# Reshaping a minibinder against a Symbiobacterium thermophilum cupin

An arginine projects from a strand of the target, the cupin type-2 domain-containing protein of Symbiobacterium thermophilum, offering a positive charge, hydrogen bond donors and an aliphatic stem to pack against. The site also takes in hydrophobic strand residues and several loops. The starting design is a 93-residue helical minibinder. Every structure here is a prediction, and every outcome is deduced from those predictions, with nothing measured.

Target sequence: MQVQLIRSPKPTADGVSVEMIHSCQDMRVLLIQLSPGGEVPLATSSSSVSLQVVSGRCELVAGCEWVAAAAGTIWFYPPGEPFGVRATGEPATVLATYAPRP

Starting binder: SRRRRRREKYRRRLKRTLRLFWRGSEEDEEDFRRLMRRLERVLEMTEEEFRDYDDDPDLYAFFVILILMGIPVREAARLIREWIRRKRRRRRQ

Folding the sequences together gives this model.
Amino acid sequence: MQVQLIRSPKPTADGVSVEMIHSCQDMRVLLIQLSPGGEVPLATSSSSVSLQVVSGRCELVAGCEWVAAAAGTIWFYPPGEPFGVRATGEPATVLATYAPRP
Amino acid sequence: SRRRRRREKYRRRLKRTLRLFWRGSEEDEEDFRRLMRRLERVLEMTEEEFRDYDDDPDLYAFFVILILMGIPVREAARLIREWIRRKRRRRRQ
Repeated sequence: MQVQLIRSPKPTADGVSVEMIHSCQDMRVLLIQLSPGGEVPLATSSSSVSLQVVSGRCELVAGCEWVAAAAGTIWFYPPGEPFGVRATGEPATVLATYAPRP
Repeated sequence: SRRRRRREKYRRRLKRTLRLFWRGSEEDEEDFRRLMRRLERVLEMTEEEFRDYDDDPDLYAFFVILILMGIPVREAARLIREWIRRKRRRRRQ
């Protein structure tokens, strides 16, 4: 197993870059990097999802609205509940965890 | 047929793109194959729109990002079509 702590950003789509940190039958962990204006589309999963803001500021979906979030914020979404994250004025890094693996 | 050969070319490029996001060569091959099957289904649903933008590496990255995030195939196809429509409008401007 090789671990790289720092590397060049992967190609982005609409200001979103994603890296798979871990994946097994029980879970998947993604590191999402958002440039300003980047948005993960509002979507659902058959898995439970958590979104944790690791650095920066962004907005997360809470119920029917986008809510401001900063580093240290974590939100949990049961299966089928819409989730999303978007950066507004500054970049943000978000850790997404899925259980089970989607 | 030409359509079948074109689709195989796209599949190969999606496979290479998925590997770029995949950590290391020792990853779970069963999961990799499962994700590829999902990518192929999205490709089938968006092939007509995809053809006109098949030289854009950001399109392949977007396919892979959506599937890695666990977005259902039907939703992913809709998002791909919208992404392509936005690119089309930008080319006209």

Each variant is built on the running best, initially the starting binder, and compared with it.

## D31E

D31E, in binder helix 2, performs on a par with the starting design in silico and is not kept. Both acids form salt bridges with target R28 and R101 and pack against R101. The longer glutamate gives up the hydrogen bond to target S23, and binder R23 loses its salt bridge to target E19. Keeping the charge beside the arginines appears to be enough.

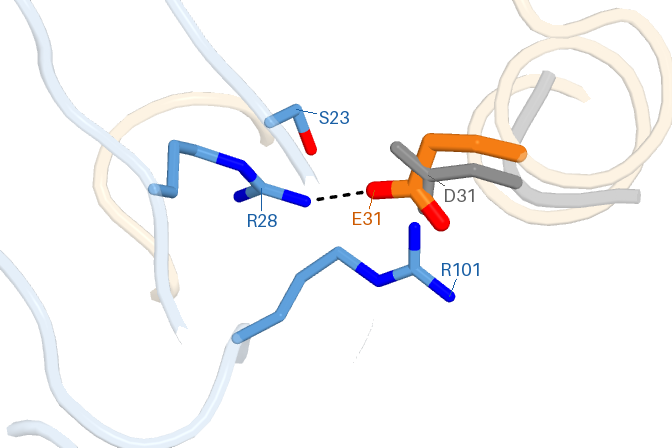
D31E beside target S23, R28 and R101, with the old side chain gray, the new one orange and target residues blue. Here and below, any dashes link polar atoms that lie close in one sampled model; the text goes by what most predictions agree on, which may be fewer bonds.

## L20V/M69Q/E75D

L20V/M69Q/E75D underperforms severely in silico. In the running best, binder L20 grazes target K10, and E75 hydrogen-bonds to target T44. M69, in helix 3, rests against target L30 and V40 while its backbone bonds to Y98. The variant has no reliable predicted placement. A polar amide may suit the hydrophobic surroundings of position 69 poorly, but this variant cannot separate the changes.

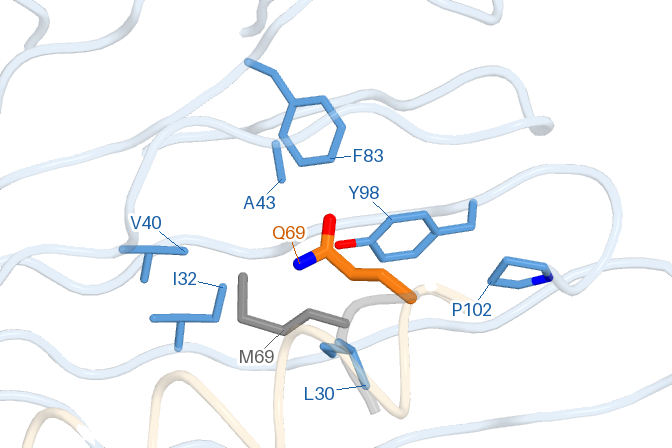
M69Q among target L30, I32, V40, A43, F83, Y98 and P102.

## R23K/L66N/M69L

With R23K/L66N/M69L, the computed outcome is about even, so the running best stays. Lysine at binder loop position 23 lacks arginine's salt bridge to target E19, and N66 loses a faint contact with target P41. Binder L69 packs against target I32 and V40 and retains the backbone bond to Y98, suggesting that another hydrophobic side chain can stand in for methionine.

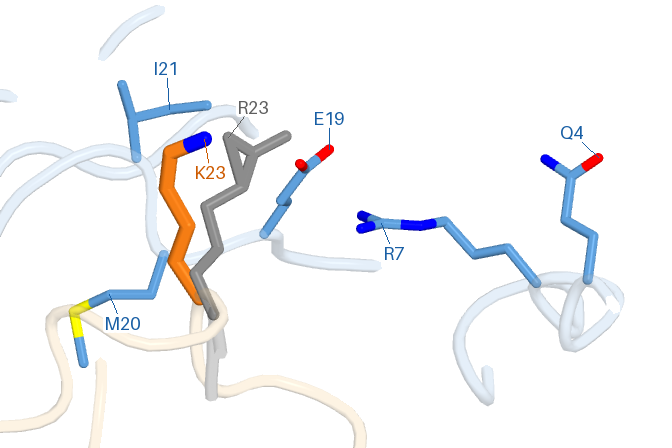
R23K near target Q4, R7, E19, M20 and I21.

## G70H

G70H outperforms the running best in silico and is carried forward. The glycine, in the loop after helix 3, only skims target T44, S45 and P102, whereas histidine packs against P102. Nearby, binder I65, L66 and L68 gain packing with target V16, P41 and V18, respectively, although binder F21 leaves V18. The ring offers the proline a surface that glycine lacks, which may help seat the adjoining helix.

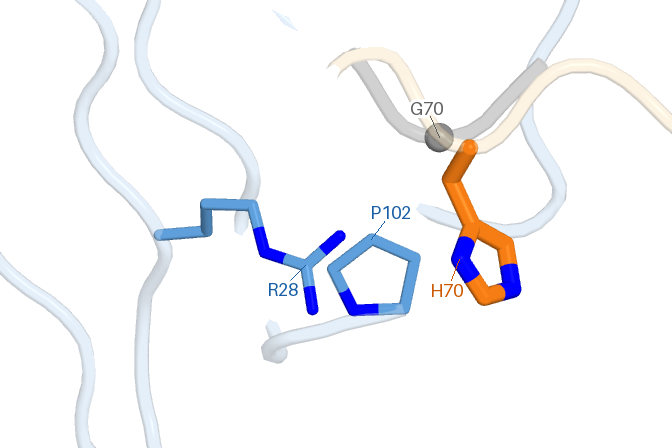
G70H with target R28 and P102.

## R23P/L68M/M69Q

R23P/L68M/M69Q underperforms by a wide margin in silico. In the running best, binder R23 packs against target E19 and I21, pairs with the charge of E19 and makes a backbone-to-backbone bond with M20. Binder L68 covers target V18 and M20, and M69 meets target V40. Proline has neither a charge nor a backbone NH, but with no dependable model of the new complex, its share of the loss is unknown.

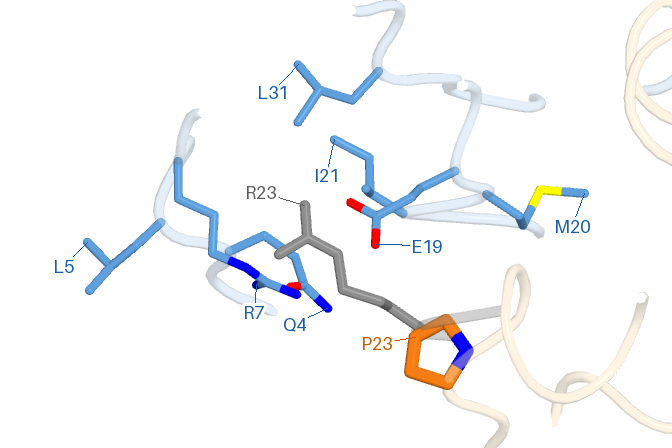
R23P laid onto the earlier design's pose, with target Q4, L5, R7, E19, M20, I21 and L31.

## D31E alongside H70

Repeated on the design carrying H70, D31E ties with the running best in silico and is set aside. Again the bond to target S23 disappears while the salt bridges to R28 and R101 survive. These flexible arginines can probably accommodate an acid of either length.

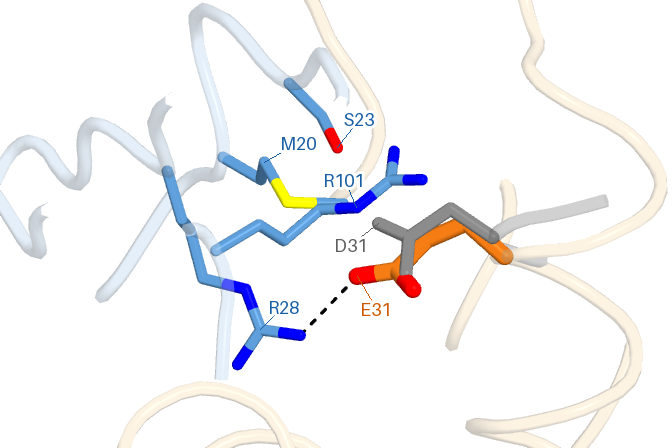
D31E with target M20, S23, R28 and R101.

## R23N/D31W/M69V

In silico, R23N/D31W/M69V badly underperforms the running best, and its position on the target is uncertain. The changes remove the positive charge facing target E19 and the acid between target R28 and R101, and shorten the side chain reaching target V40. Any of these could contribute.

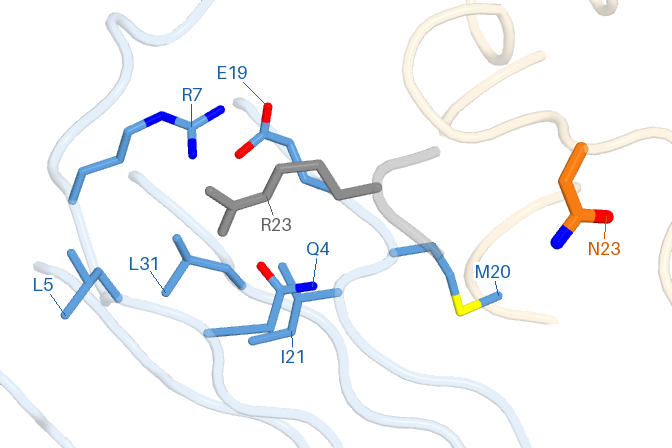
R23N superimposed on the earlier design's pose, near target Q4, L5, R7, E19, M20, I21 and L31.

## R16E/F62Y/L79V

R16E/F62Y/L79V underperforms in silico. Binder position 16, in helix 1, has no stable target contact before or after. Y62 packs against target A13, which phenylalanine only brushes, and V79 in helix 4 keeps leucine's contact with target P41. Some packing is gained elsewhere, but binder L68 loses its contact with target M20 and its backbone bond to R28. Those losses may matter, though they cannot be traced to one change.

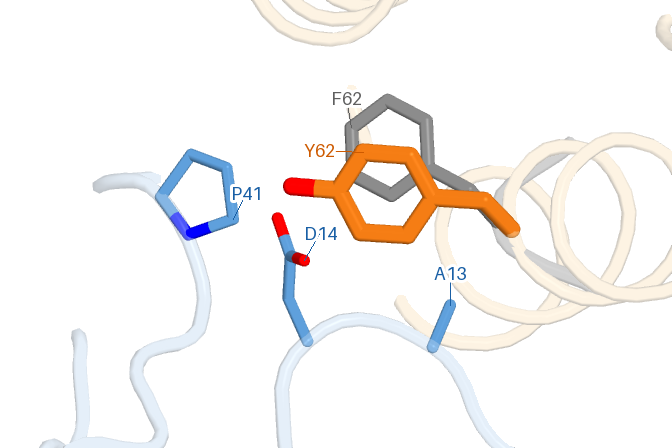
F62Y beside target A13, D14 and P41.

## S25L/L68F/K87E

The variant S25L/L68F/K87E underperforms heavily in silico and yields no trustworthy arrangement of the complex. Binder S25 has only a marginal contact with target Q2 to lose. K87, however, forms a salt bridge with target D14, which glutamate could repel, and a rigid ring at binder position 68 could crowd target V18 and M20.

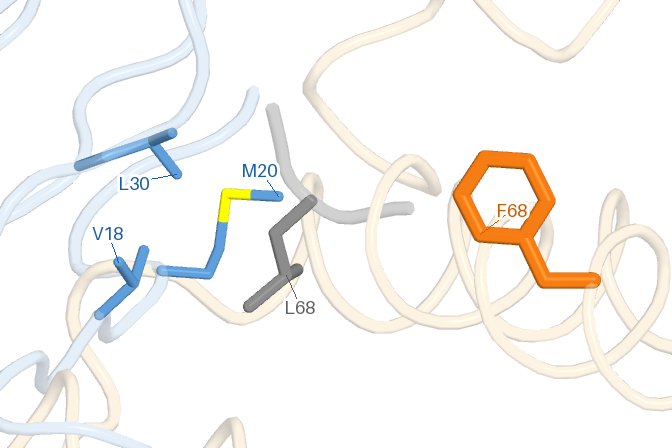
L68F laid onto the earlier design's pose, against target V18, M20 and L30.

## M69Q

On its own, M69Q greatly underperforms the running best in silico. Methionine packs against target V40 and bonds through its backbone to Y98; glutamine merely grazes target L30, V40, P41 and Y98. Since the side chains are similar in length, polarity is the likely cause: an amide pays to shed water and gets little back from hydrophobic neighbors. This change could account for the losses of the earlier variants containing it.

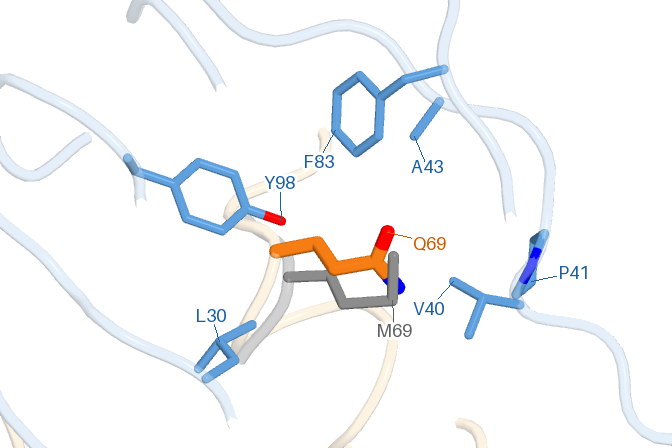
M69Q surrounded by target L30, V40, P41, A43, F83 and Y98.

## D28Q/L35F/A61I

D28Q/L35F/A61I falls far below the running best in silico. Beforehand, binder loop residue D28 lies against target S23 and forms a salt bridge with R101. Binder L35 lightly touches target M20 and R28, as A61 does target T12 and A13. Larger side chains may not fit these gaps, but the variant's placement is too uncertain to tell.

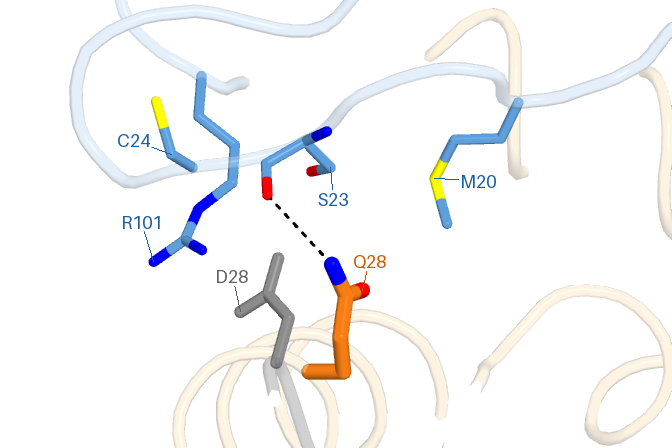
D28Q near target M20, S23, C24 and R101.

## F21Y/R23L/I71L

Together, F21Y/R23L/I71L underperform sharply in silico. Much of the interface survives: binder Y21 and L23 keep their backbone bonds to target M20, Y21 adds packing with target V18, and L71 still meets target A43. L23 lies against target E19, M20 and I21 but cannot form arginine's salt bridge, and binder L68 loses its backbone bond to target R28. Extra packing may be a poor substitute for these polar contacts, though no change is isolated.

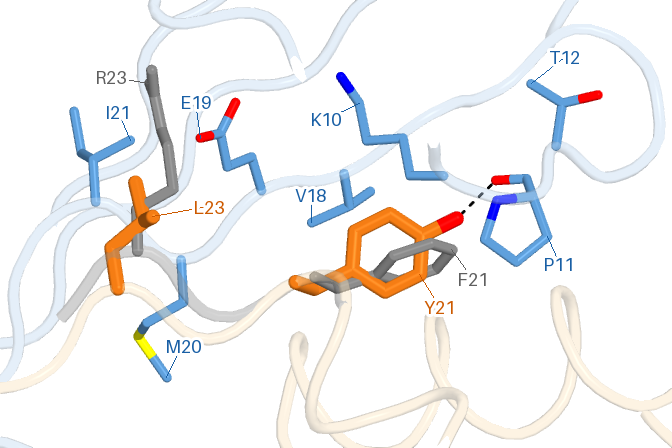
R23L and F21Y with target K10, P11, T12, V18, E19, M20 and I21.

## A61V/L68Y/P72I

A61V/L68Y/P72I underperforms drastically in silico, leaving no reliable picture of the new contacts. Binder A61 and P72 hardly reach the target, whereas L68 sits against target V18 and M20. As with phenylalanine, an aromatic ring at 68 may be too bulky, although replacing the proline could also disturb the binder's loop.

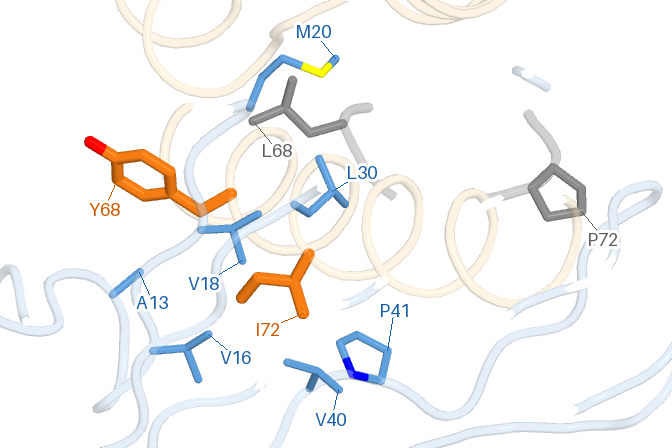
L68Y and P72I placed on the earlier design's pose, with target A13, V16, V18, M20, L30, V40 and P41.

## D28N

D28N leaves the computed standing essentially unchanged and is not adopted. The neutral amide loses the salt bridge to target R101 and only brushes S23. That bridge appears dispensable, perhaps because binder D31 also pairs with R101.

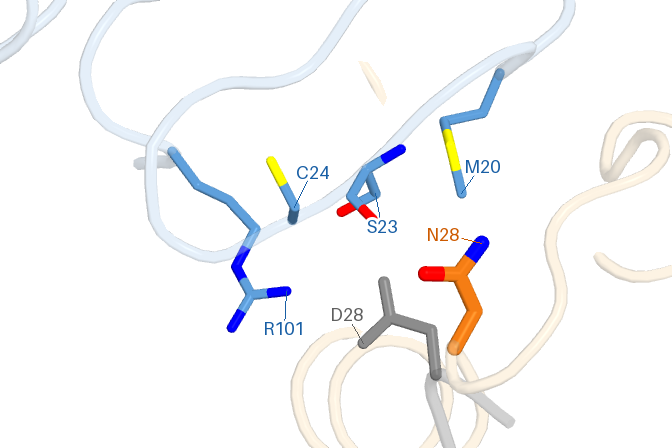
D28N beside target M20, S23, C24 and R101.

## F21M/A61E/F62Y

F21M/A61E/F62Y outperforms in silico and becomes the running best. Binder M21 preserves the backbone bond to target M20. In helix 3, E61 packs against and hydrogen-bonds to target T12, which alanine scarcely reaches, and Y62 settles against target A13. Binder R90 gains a salt bridge to target D14, while I65 loses contact with target V16.

A closer fit to the target loop from T12 to D14 plausibly explains the gain. The credit belongs to the combination, particularly as F62Y also appears in a variant that underperforms.

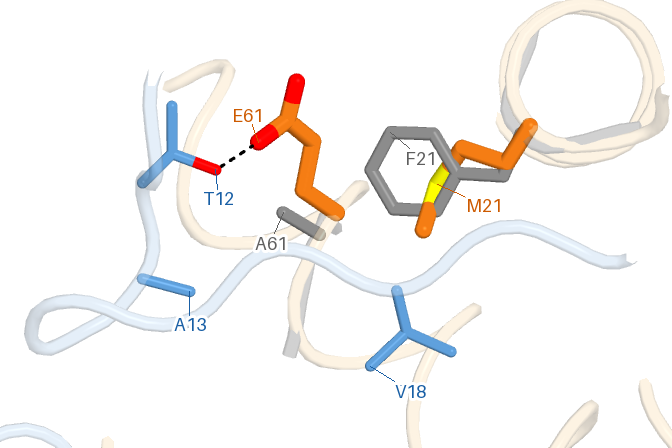
F21M and A61E with target T12, A13 and V18.

## M69Q alongside M21, E61 and Y62

On the new running best, M69Q underperforms in silico. Packing against target V40 and P41 and the backbone bond to Y98 fade to glancing contacts. Farther away, binder E61 loses its hydrogen bond to target T12, and R90 its bridge to target D14. The patch still seems to favor a nonpolar partner.

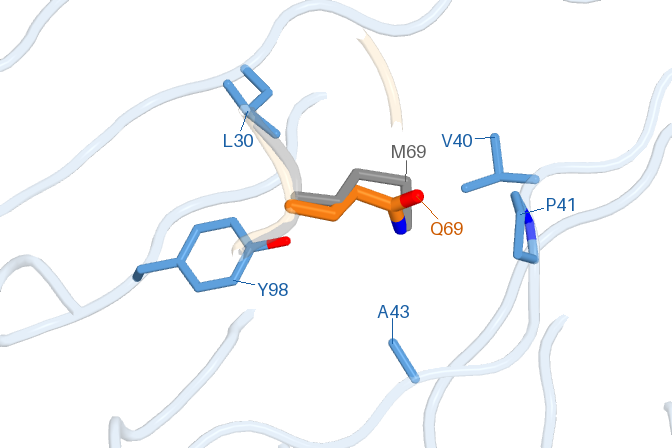
M69Q among target L30, V40, P41, A43 and Y98.

## L35V

L35V, in helix 2, roughly matches the running best in silico and is not retained. Leucine packs against target R28, which the shorter valine barely reaches, and binder E61 also loses its contacts with target T12. The contacts do not explain the tie, which cautions against treating either interaction as essential.

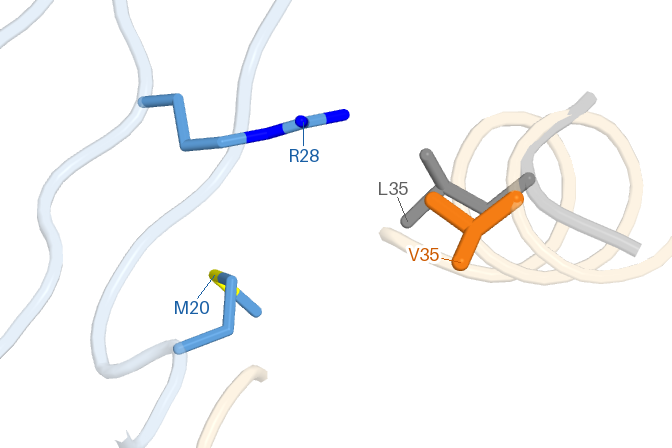
L35V next to target M20 and R28.

## R23P/M69Q/I71T

R23P/M69Q/I71T strongly underperforms in silico, and the binder shifts on the target. Binder R23 engages target Q4, L5, E19, M20 and I21, but proline keeps only packing with E19. Q69 leaves target V40 and P41 for F83 and Y98, its backbone now bonding to S45. T71 trades packing against target A43 for a hydrogen bond to the backbone of T44. Hydrogen bonds to target T12 and D14 also vanish, and the new contacts apparently fail to compensate.

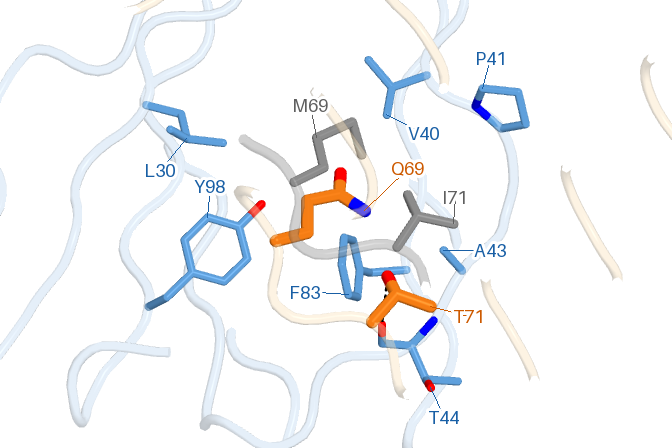
M69Q and I71T with target L30, V40, P41, A43, T44, F83 and Y98.

## The resulting design

The overall best carries F21M/A61E/F62Y/G70H. It far outperforms the starting design in silico, and its interface is predicted with confidence.

Final binder: SRRRRRREKYRRRLKRTLRLMWRGSEEDEEDFRRLMRRLERVLEMTEEEFRDYDDDPDLYEYFVILILMHIPVREAARLIREWIRRKRRRRRQ

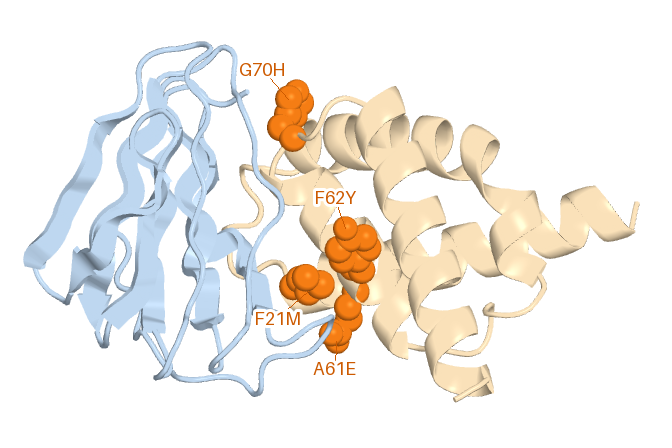
The whole final complex, with the target pale blue, the binder pale orange and the side chains that differ from the start as orange spheres.

## What this target wants from a binder

The predictions favor a hydrophobic face on helix 3, with binder I65, L66, L68 and M69 covering target V18, M20, L30, V40 and P41, and backbone bonds reaching target R28 and Y98. Position 69 gives the clearest lesson: methionine suits it, leucine is tolerated in combination, and glutamine alone weakens predicted binding. Next door, histidine is favored over glycine at 70, where it meets target P102.

Around that face, the models favor an acid of either length at binder position 31 for target R28 and R101. Arginine at 23 engages target E19 and its neighbors, although a variant with lysine holds level. Binder M21, E61 and Y62 are favored as a set, with the latter two facing target T12 and A13. Positions 28 and 35 tolerate asparagine and valine, respectively.

Above all, the predictions argue against glutamine at binder position 69. They also disfavor variants with an aromatic ring at 68 or an uncharged residue at 23, though those warnings are less certain because each rests on several changes made together.